The target is a PD-(D/E)XK nuclease family protein from Bacillaceae, or possibly one domain of it.

Target sequence: MAEEVLTEVPFTLKVEREHSLYSLITANPADKHPFFLKGTIDLIYKKNGTWTIVDYKTDRAKQVEDYEKLQAFYRSQLSFYKYAWEELTGEIVTRDLLYFLEPNKIIAN

The starting design is a 73-residue minibinder: NPKSEEEDLEELLAPLNAAHEKYKKIKKQRAELEKKIKGLSKKEQEKALKEFDKEGRKIMRKAMEDAVEAFLN

This is the structural model for those sequences.
């Protein structure tokens, strides 16, 4: 029980206008209603008392030439995953990793 | 984080190679399936590939779980 791996963890988030992540959902300043987001965390593990998300990409990404651009593209998704985990468990995520299976490449965010 | 962060990633990569090998095998099997089903209707081909991909995702989920469990061991 000291080390733990969970896969396919579903979540539903309510993101209020006051939350720092709200602007990642909409750029329209007239939006004031909460957003409800659903998703699934691919894999999360606990080691040495801290949680790490591993978001692995099994589709074709083998011609990825700009990992910084990919990292930026996925950054908002990982922010919502971290928030969802913290809401679900009360425990924080200290690291998130992107793993691209096709090129066999892992990137820390 | 000097030692721990980079060393954790390197330690994780070795078990992930097993998942990568399974991914490559599934990819090869998918190509063989595509050849086998070329004589079927488009609707039948799409159904066969959808079912194969569903099973492939299940296999990859287990492979990723196993790799991380081996890393954590």
């Amino acid at each position: 029980m000291a080390e733990e791996v969970l896969t396919e963890v579903p979540f539903t988030l309510k993101v209020e206008r006051e939350h720092s992540l709200y602007s990642l959902i909409t750029a329209n300043p007239a939006d004031k209603h909460p957003f409800f987001l659903k998703g699934t965390i691919d894999l999360i593990y606990k080691k040495n008392g801290t949680w790490t998300i591993v978001d692995y990409k099994t589709d074709r990404a083998k011609q990825v030439e700009d990992y910084e651009k990919l990292q930026a593209f996925y950054r908002s998704q990982l922010s919502f995953y971290k928030y969802a985990w913290e809401e679900l468990t009360g425990e924080i995520v200290t690291r998130d990793l992107l793993y691209f299976l096709e090129p066999n490449k892992i990137i820390a965010n | 984080n000097p030692k721990s962060e980079e060393e954790d990633l390197e330690e994780l990569l070795a078990p992930l190679n097993a998942a990568h090998e399974k991914y490559k095998k599934i990819k090869k099997q998918r190509a063989e399936l595509e050849k086998k089903i070329k004589g079927l209707s488009k609707k039948e081909q799409e159904k066969a590939l959808k079912e194969f991909d569903k099973e492939g995702r299940k296999i990859m989920r287990k492979a990723m779980e196993d790799a991380v469990e081996a890393f954590l061991n």

The site spans target strands bearing Val5, Tyr45, Tyr56, Leu97, Tyr99 and Ile106, and loops bearing Arg60, Leu101 and Glu102. Two binder helices lie across it. All structures and binding effects here, however plausible, are computed rather than measured. Each variant changes binder residues in the working design, the best so far, and is compared with it.

What happens with Leu13Tyr, His20Tyr and Lys27Arg?

Predicted affinity increases, and this becomes the working design. In the first helix, Leu13 touched only target Ile106; tyrosine also reaches Lys105 and hydrogen-bonds to the Ile106 backbone, which may explain the gain. Tyr20 stays against target Asn104 but loses histidine's bond to the Leu101 backbone. Arg27 keeps the salt bridge to target Glu102, though it crowds the like-charged Arg60.

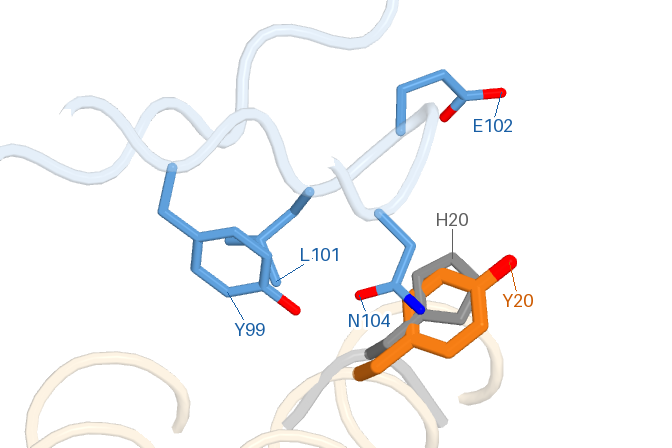
His20Tyr near target Leu101 and Asn104, with the old side chain gray, the new one orange and target residues blue. Each close-up shows one of several predicted models, with close polar atoms joined by dashes; some don't hold up in repeat predictions, and the text doesn't count them.

How do Glu34Ser, Phe71Met and Leu72Met fare?

The variant is a poorer predicted binder. At the end of the second helix, Met71 trades the ring's packing on target Tyr45 and Lys47 for a backbone hydrogen bond, and Met72 also leaves Lys47. Flexible methionines may cover this patch less well. Ser34 gives up a faint contact with target Arg60.

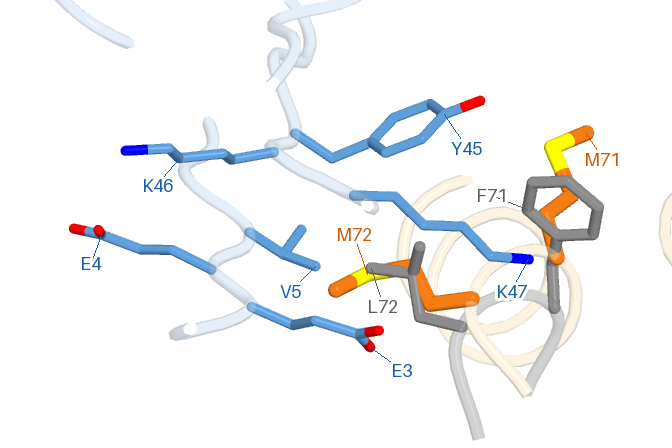
Leu72Met and Phe71Met near target Val5, Tyr45 and Lys47.

What about Leu12Phe, Arg61His and Met64Phe?

They are predicted to destabilize the complex greatly. Phe12 swings from target Ile106 to Tyr45, Arg95 and Leu97. In the second helix, His61 hydrogen-bonds to target Glu8 and Tyr56, while Phe64 reaches Leu101 as binder Met60 loses it. The rings may be displacing neighbors that already fit.

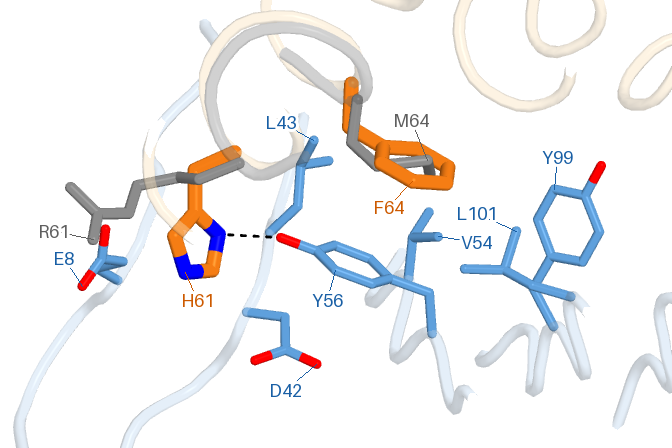
Arg61His and Met64Phe near target Glu8, Tyr56 and Leu101.

What follows from Asp8Tyr, Leu16Ser and Arg27His?

Predicted affinity decreases sharply, and the binder cannot be placed reliably. Asp8 and Arg27 made salt bridges to target Arg95 and Glu102, and Leu16 rested on Tyr99 and Ile106. Losing both charges and a hydrophobic side chain probably loosens the first helix.

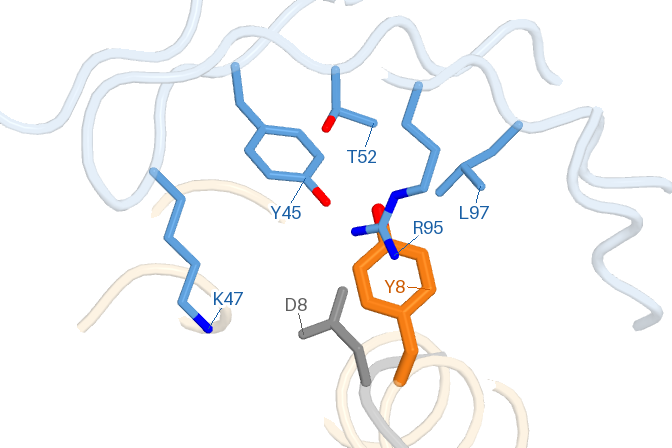
Asp8Tyr near target Lys47 and Arg95, with the variant laid onto the earlier design's pose.

And Leu9Gln, Leu12Asp and Tyr13Glu?

These are expected to reduce affinity greatly, and no dependable pose emerges. The original residues covered target Leu97, Ile106 and Lys105. Polar and acidic groups are costly to bury, so they probably suit this largely hydrophobic patch badly.

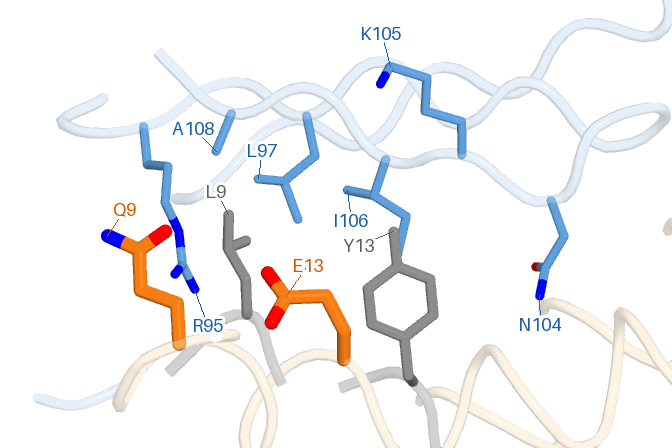
Tyr13Glu and Leu9Gln near target Leu97, Lys105 and Ile106.

What do Leu16Phe, Tyr23Ala and Glu65Asp do?

The result is a far poorer predicted binder, of uncertain placement. Tyr23 lay against target Thr58, Leu101 and Glu102 and hydrogen-bonded to Glu102, a role alanine cannot fill. That is a plausible cause, though the changes at Leu16, on target Tyr99, and Glu65, on Thr7, may contribute.

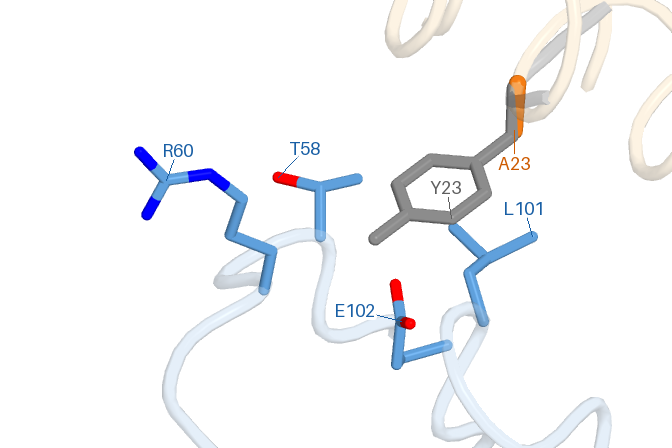
Tyr23Ala near target Thr58, Leu101 and Glu102, with the variant laid onto the earlier design's pose.

How about Asp8Gln, Tyr20His and Glu65Lys?

Predicted affinity is about unchanged, and the working design stays. Gln8 loses the salt bridge to target Arg95, His20 regains its bond to the Leu101 backbone, and Lys65 rests on Thr7 as glutamate did. Either these positions are tolerant or the effects cancel.

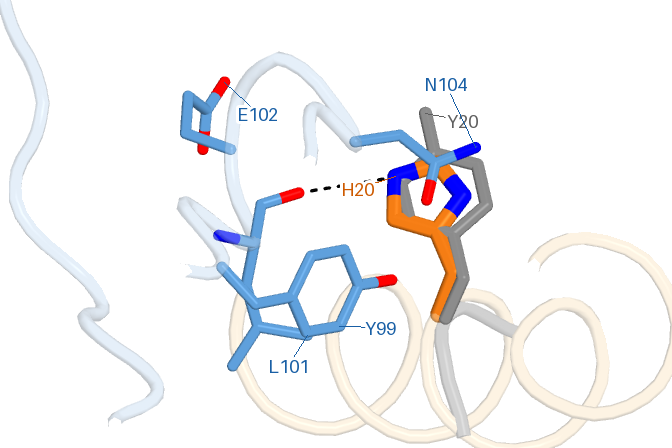
Tyr20His near target Leu101 and Asn104.

What comes of Arg30Asp, Arg61Asn and Phe71Asp?

The complex is predicted to be strongly destabilized, despite new salt bridges from Asp30 to target Arg60 and from Asp71 to Lys47. Position 71 no longer covers target Tyr45, and Asn61 leaves Thr7 and Glu8 for Tyr56. Surface charge pairs may not repay the lost packing.

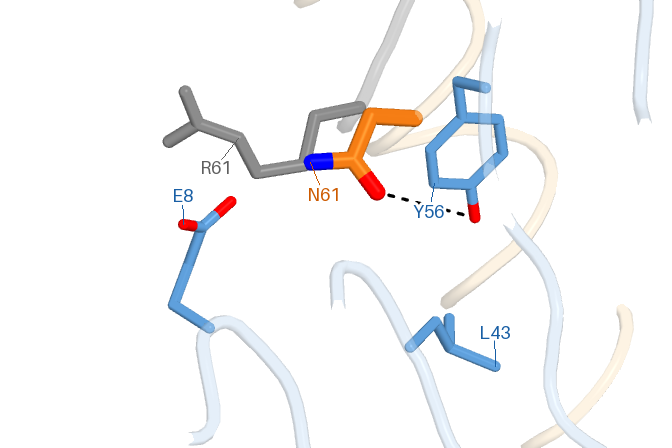
Arg61Asn near target Glu8 and Tyr56, with the old binder laid onto the new pose.

Where do Tyr13Thr, Arg57Met and Leu72Val lead?

Predicted affinity decreases. Thr13 loses tyrosine's packing and its hydrogen bond to the target Ile106 backbone. Val72 keeps target Val5 and Tyr45 but not Glu3 or Lys47. Both seem too short, and Met57's new contact with target Thr58 does not compensate.

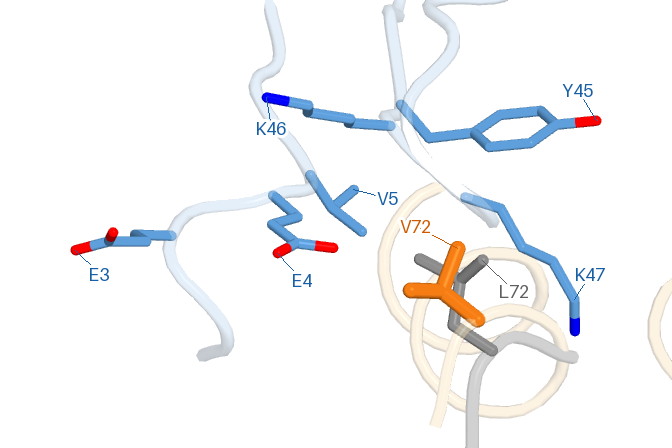
Leu72Val near target Val5, Tyr45 and Lys47.

What is the effect of Tyr13Ile, Arg61Met and Glu69Ala?

This variant is inferior by the score. Ile13 only grazes target Ile106, suggesting that hydrophobicity alone cannot replace tyrosine. Met61 adds contacts with target Asp42 and Tyr56 but removes a positive charge beside Glu8, and Ala69 scarcely reaches Val5.

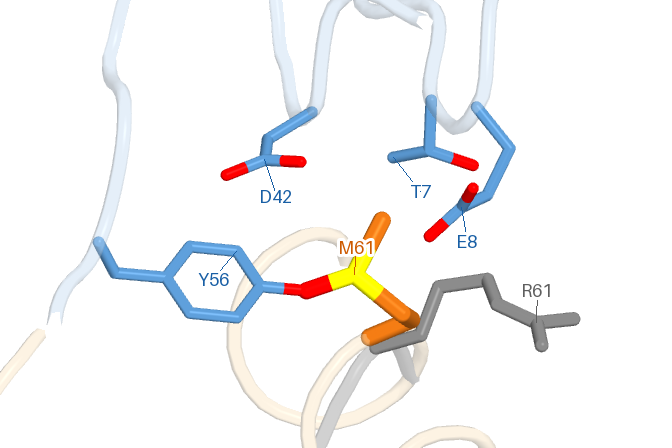
Arg61Met near target Thr7, Glu8, Asp42 and Tyr56.

What if the changes are Met64Trp, Val68Trp and Leu72Lys?

A large drop in affinity is predicted, and the binder shifts. Trp64 extends to target Leu101 and Trp68 to Val54 and Tyr56, while Lys72 retains only Val5. The tryptophans may be too bulky for the second helix to stay seated on the strands.

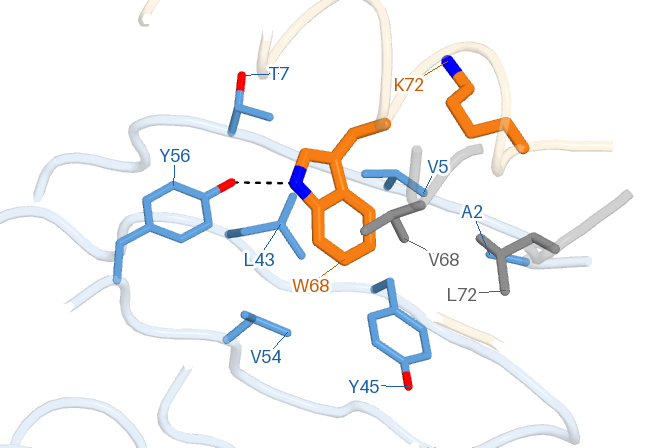
Val68Trp and Leu72Lys near target Val5, Tyr45 and Val54.

How does the design respond to Leu12Gly, Arg27Lys and Glu65Lys?

It becomes a much poorer predicted binder, in an altered pose. Lys27 still pairs with target Glu102, and Lys65, tolerated earlier, still touches Thr7. Suspicion falls on Gly12, which has no side chain to cover target Ile106 and tends to weaken helices.

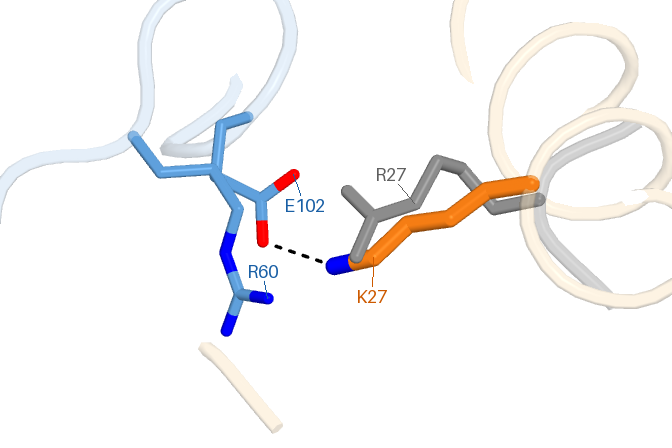
Arg27Lys near target Arg60 and Glu102.

What about Asp8Met, Leu12Asn and Arg57Pro?

Predicted affinity falls steeply, with no trustworthy pose. Met8 cannot form the salt bridge to target Arg95, and Asn12 is a polar substitute for the leucine on Ile106. Arg57 had no lasting target contact, but proline could disrupt the second helix.

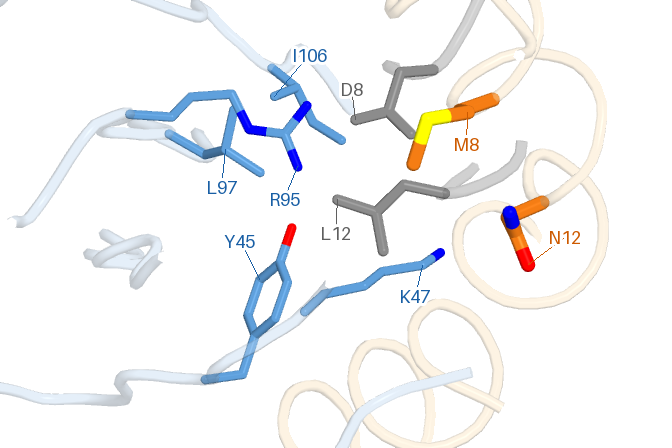
Asp8Met and Leu12Asn near target Arg95, Leu97 and Ile106.

How do Glu11Gln, Tyr20Trp and Arg61Lys turn out?

They are expected to reduce affinity substantially. Gln11 loses only a marginal contact with target Lys47. Trp20 keeps Asn104 and bonds to the target Leu101 backbone, and Lys61 keeps Thr7 and forms a salt bridge with Glu8. These contacts do not explain the loss.

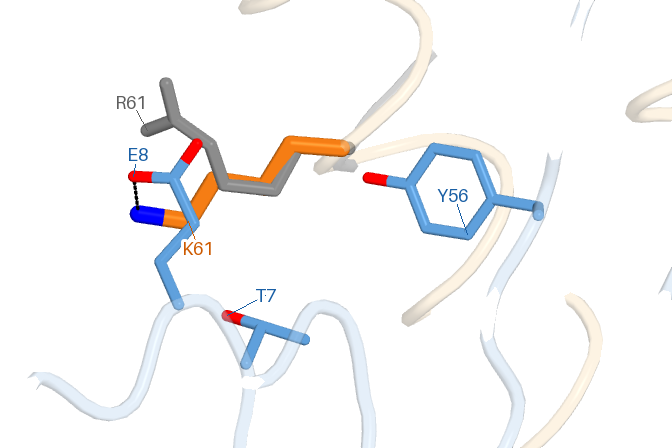
Arg61Lys near target Thr7, Glu8 and Tyr56.

What happens with Leu9Met, Arg27Tyr and Arg61Trp?

The variant is far inferior by the score, and its placement is unresolved. Leu9 rested on target Leu97, while the arginines sat beside Glu102 and Glu8. Bulky neutral rings may suit those acidic neighbors poorly.

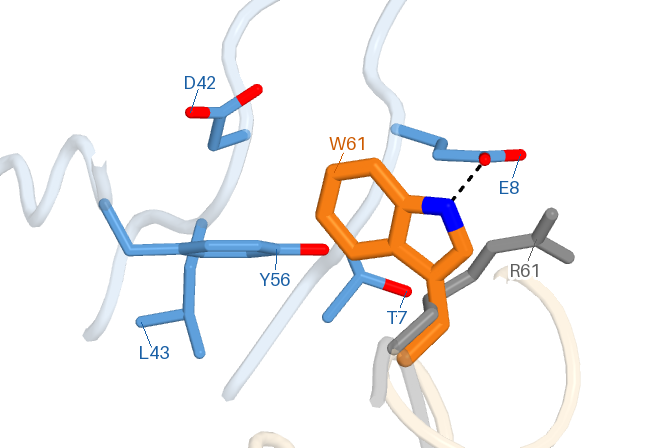
Arg61Trp near target Thr7, Glu8 and Tyr56.

And with Leu12Asn, Arg57Lys and Val68Ser?

Predicted affinity decreases greatly, and the binder moves. Asn12 loses target Ile106, and Ser68 keeps Leu43 but loses Val5 and Tyr45. Position 57 still has no stable contact. Each helix has probably lost a hydrophobic anchor.

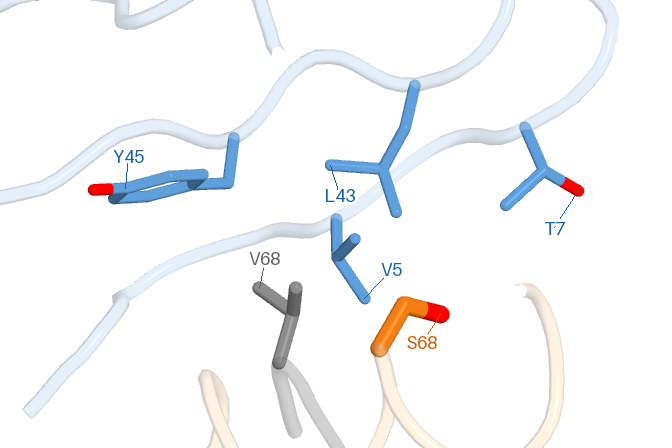
Val68Ser near target Val5, Leu43 and Tyr45.

What results from Arg30Glu, Glu65Ser and Val68Trp?

Strong destabilization of the complex is predicted. Glu30 turns a like-charge encounter with target Arg60 into a salt bridge, but Ser65 hardly reaches Thr7, and Trp68 exchanges Val5 for Val54. Nearby binder residues lose contacts too, again suggesting that tryptophan overfills position 68.

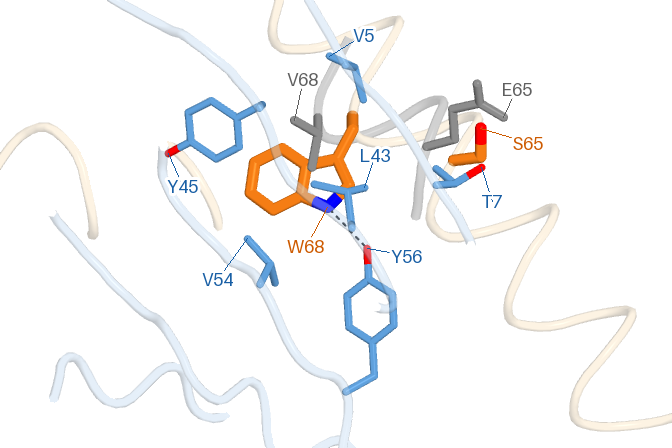
Val68Trp and Glu65Ser near target Val5, Thr7 and Val54.

How do Arg27Ala, Arg61Tyr and Met64Ile compare?

They make a much poorer predicted binder. Ala27 loses the salt bridge to target Glu102, and Tyr61 leaves Thr7 and Glu8 for Tyr56. Ile64 keeps methionine's partners and adds target Leu101, so the lost arginines seem the likelier cause.

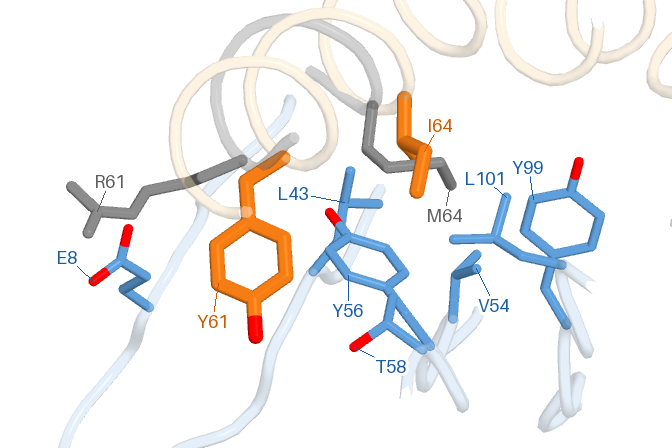
Met64Ile and Arg61Tyr near target Glu8, Tyr56 and Leu101.

What do Pro15Met, Leu16Phe and Glu69Lys bring?

They are predicted to stabilize the complex, and this becomes the working design. Phe16 keeps target Tyr99 and reaches Val54 in place of Ile106, perhaps filling that hydrophobic space better. Met15 just brushes target Tyr45, but removing proline may steady the first helix. Lys69 stays on target Val5. No change can be credited alone, though the earlier loss with Leu16Phe now points toward Tyr23Ala or Glu65Asp.

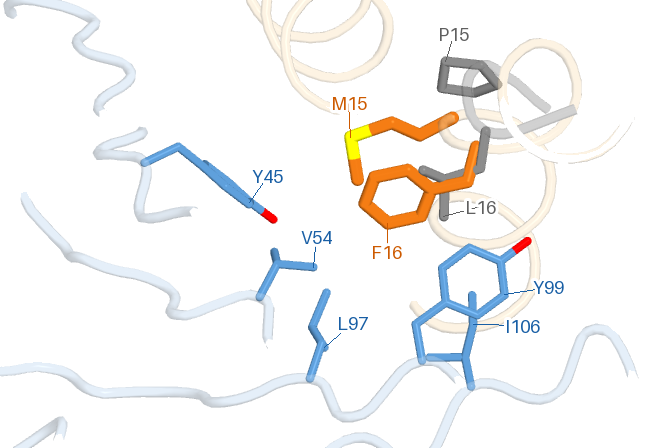
Leu16Phe and Pro15Met near target Tyr45, Val54 and Tyr99.

The best design overall carries Leu13Tyr, Pro15Met, Leu16Phe, His20Tyr, Lys27Arg and Glu69Lys. It is a better predicted binder than the start, with a confidently modelled interface.

Final sequence: NPKSEEEDLEELYAMFNAAYEKYKKIRKQRAELEKKIKGLSKKEQEKALKEFDKEGRKIMRKAMEDAVKAFLN

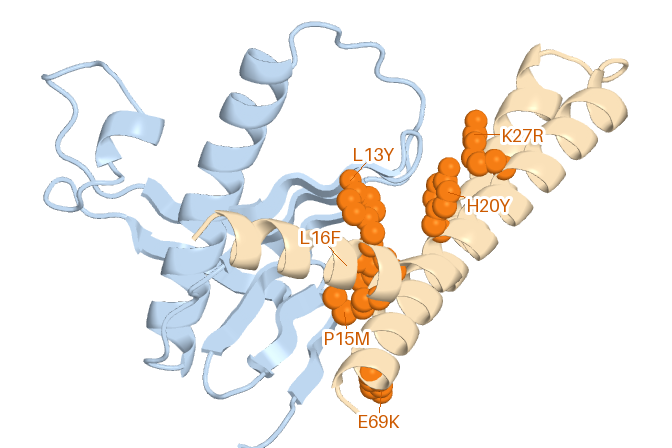
The final complex, with the target pale blue, the binder pale orange and side chains that differ from the start as orange spheres.

Because the changes came in groups, preferences at single positions are inferences. On the binder's first helix, the predictions favor leucines at 9 and 12 over target Leu97 and Ile106, Tyr13 bonded to the Ile106 backbone, and Phe16 against Val54 and Tyr99. They also favor Tyr23 and a positive residue at 27 beside target Glu102. On the second helix, they favor Arg61 by target Glu8, Met64 on Tyr56 and Tyr99, a compact Val68 among Val5, Leu43 and Tyr45, and Phe71 and Leu72 near Tyr45 and Lys47.

The predictions argue against polar residues or glycine at binder position 12, shorter side chains at 13, large rings at 64, tryptophan or serine at 68, and giving up hydrophobic packing for extra salt bridges.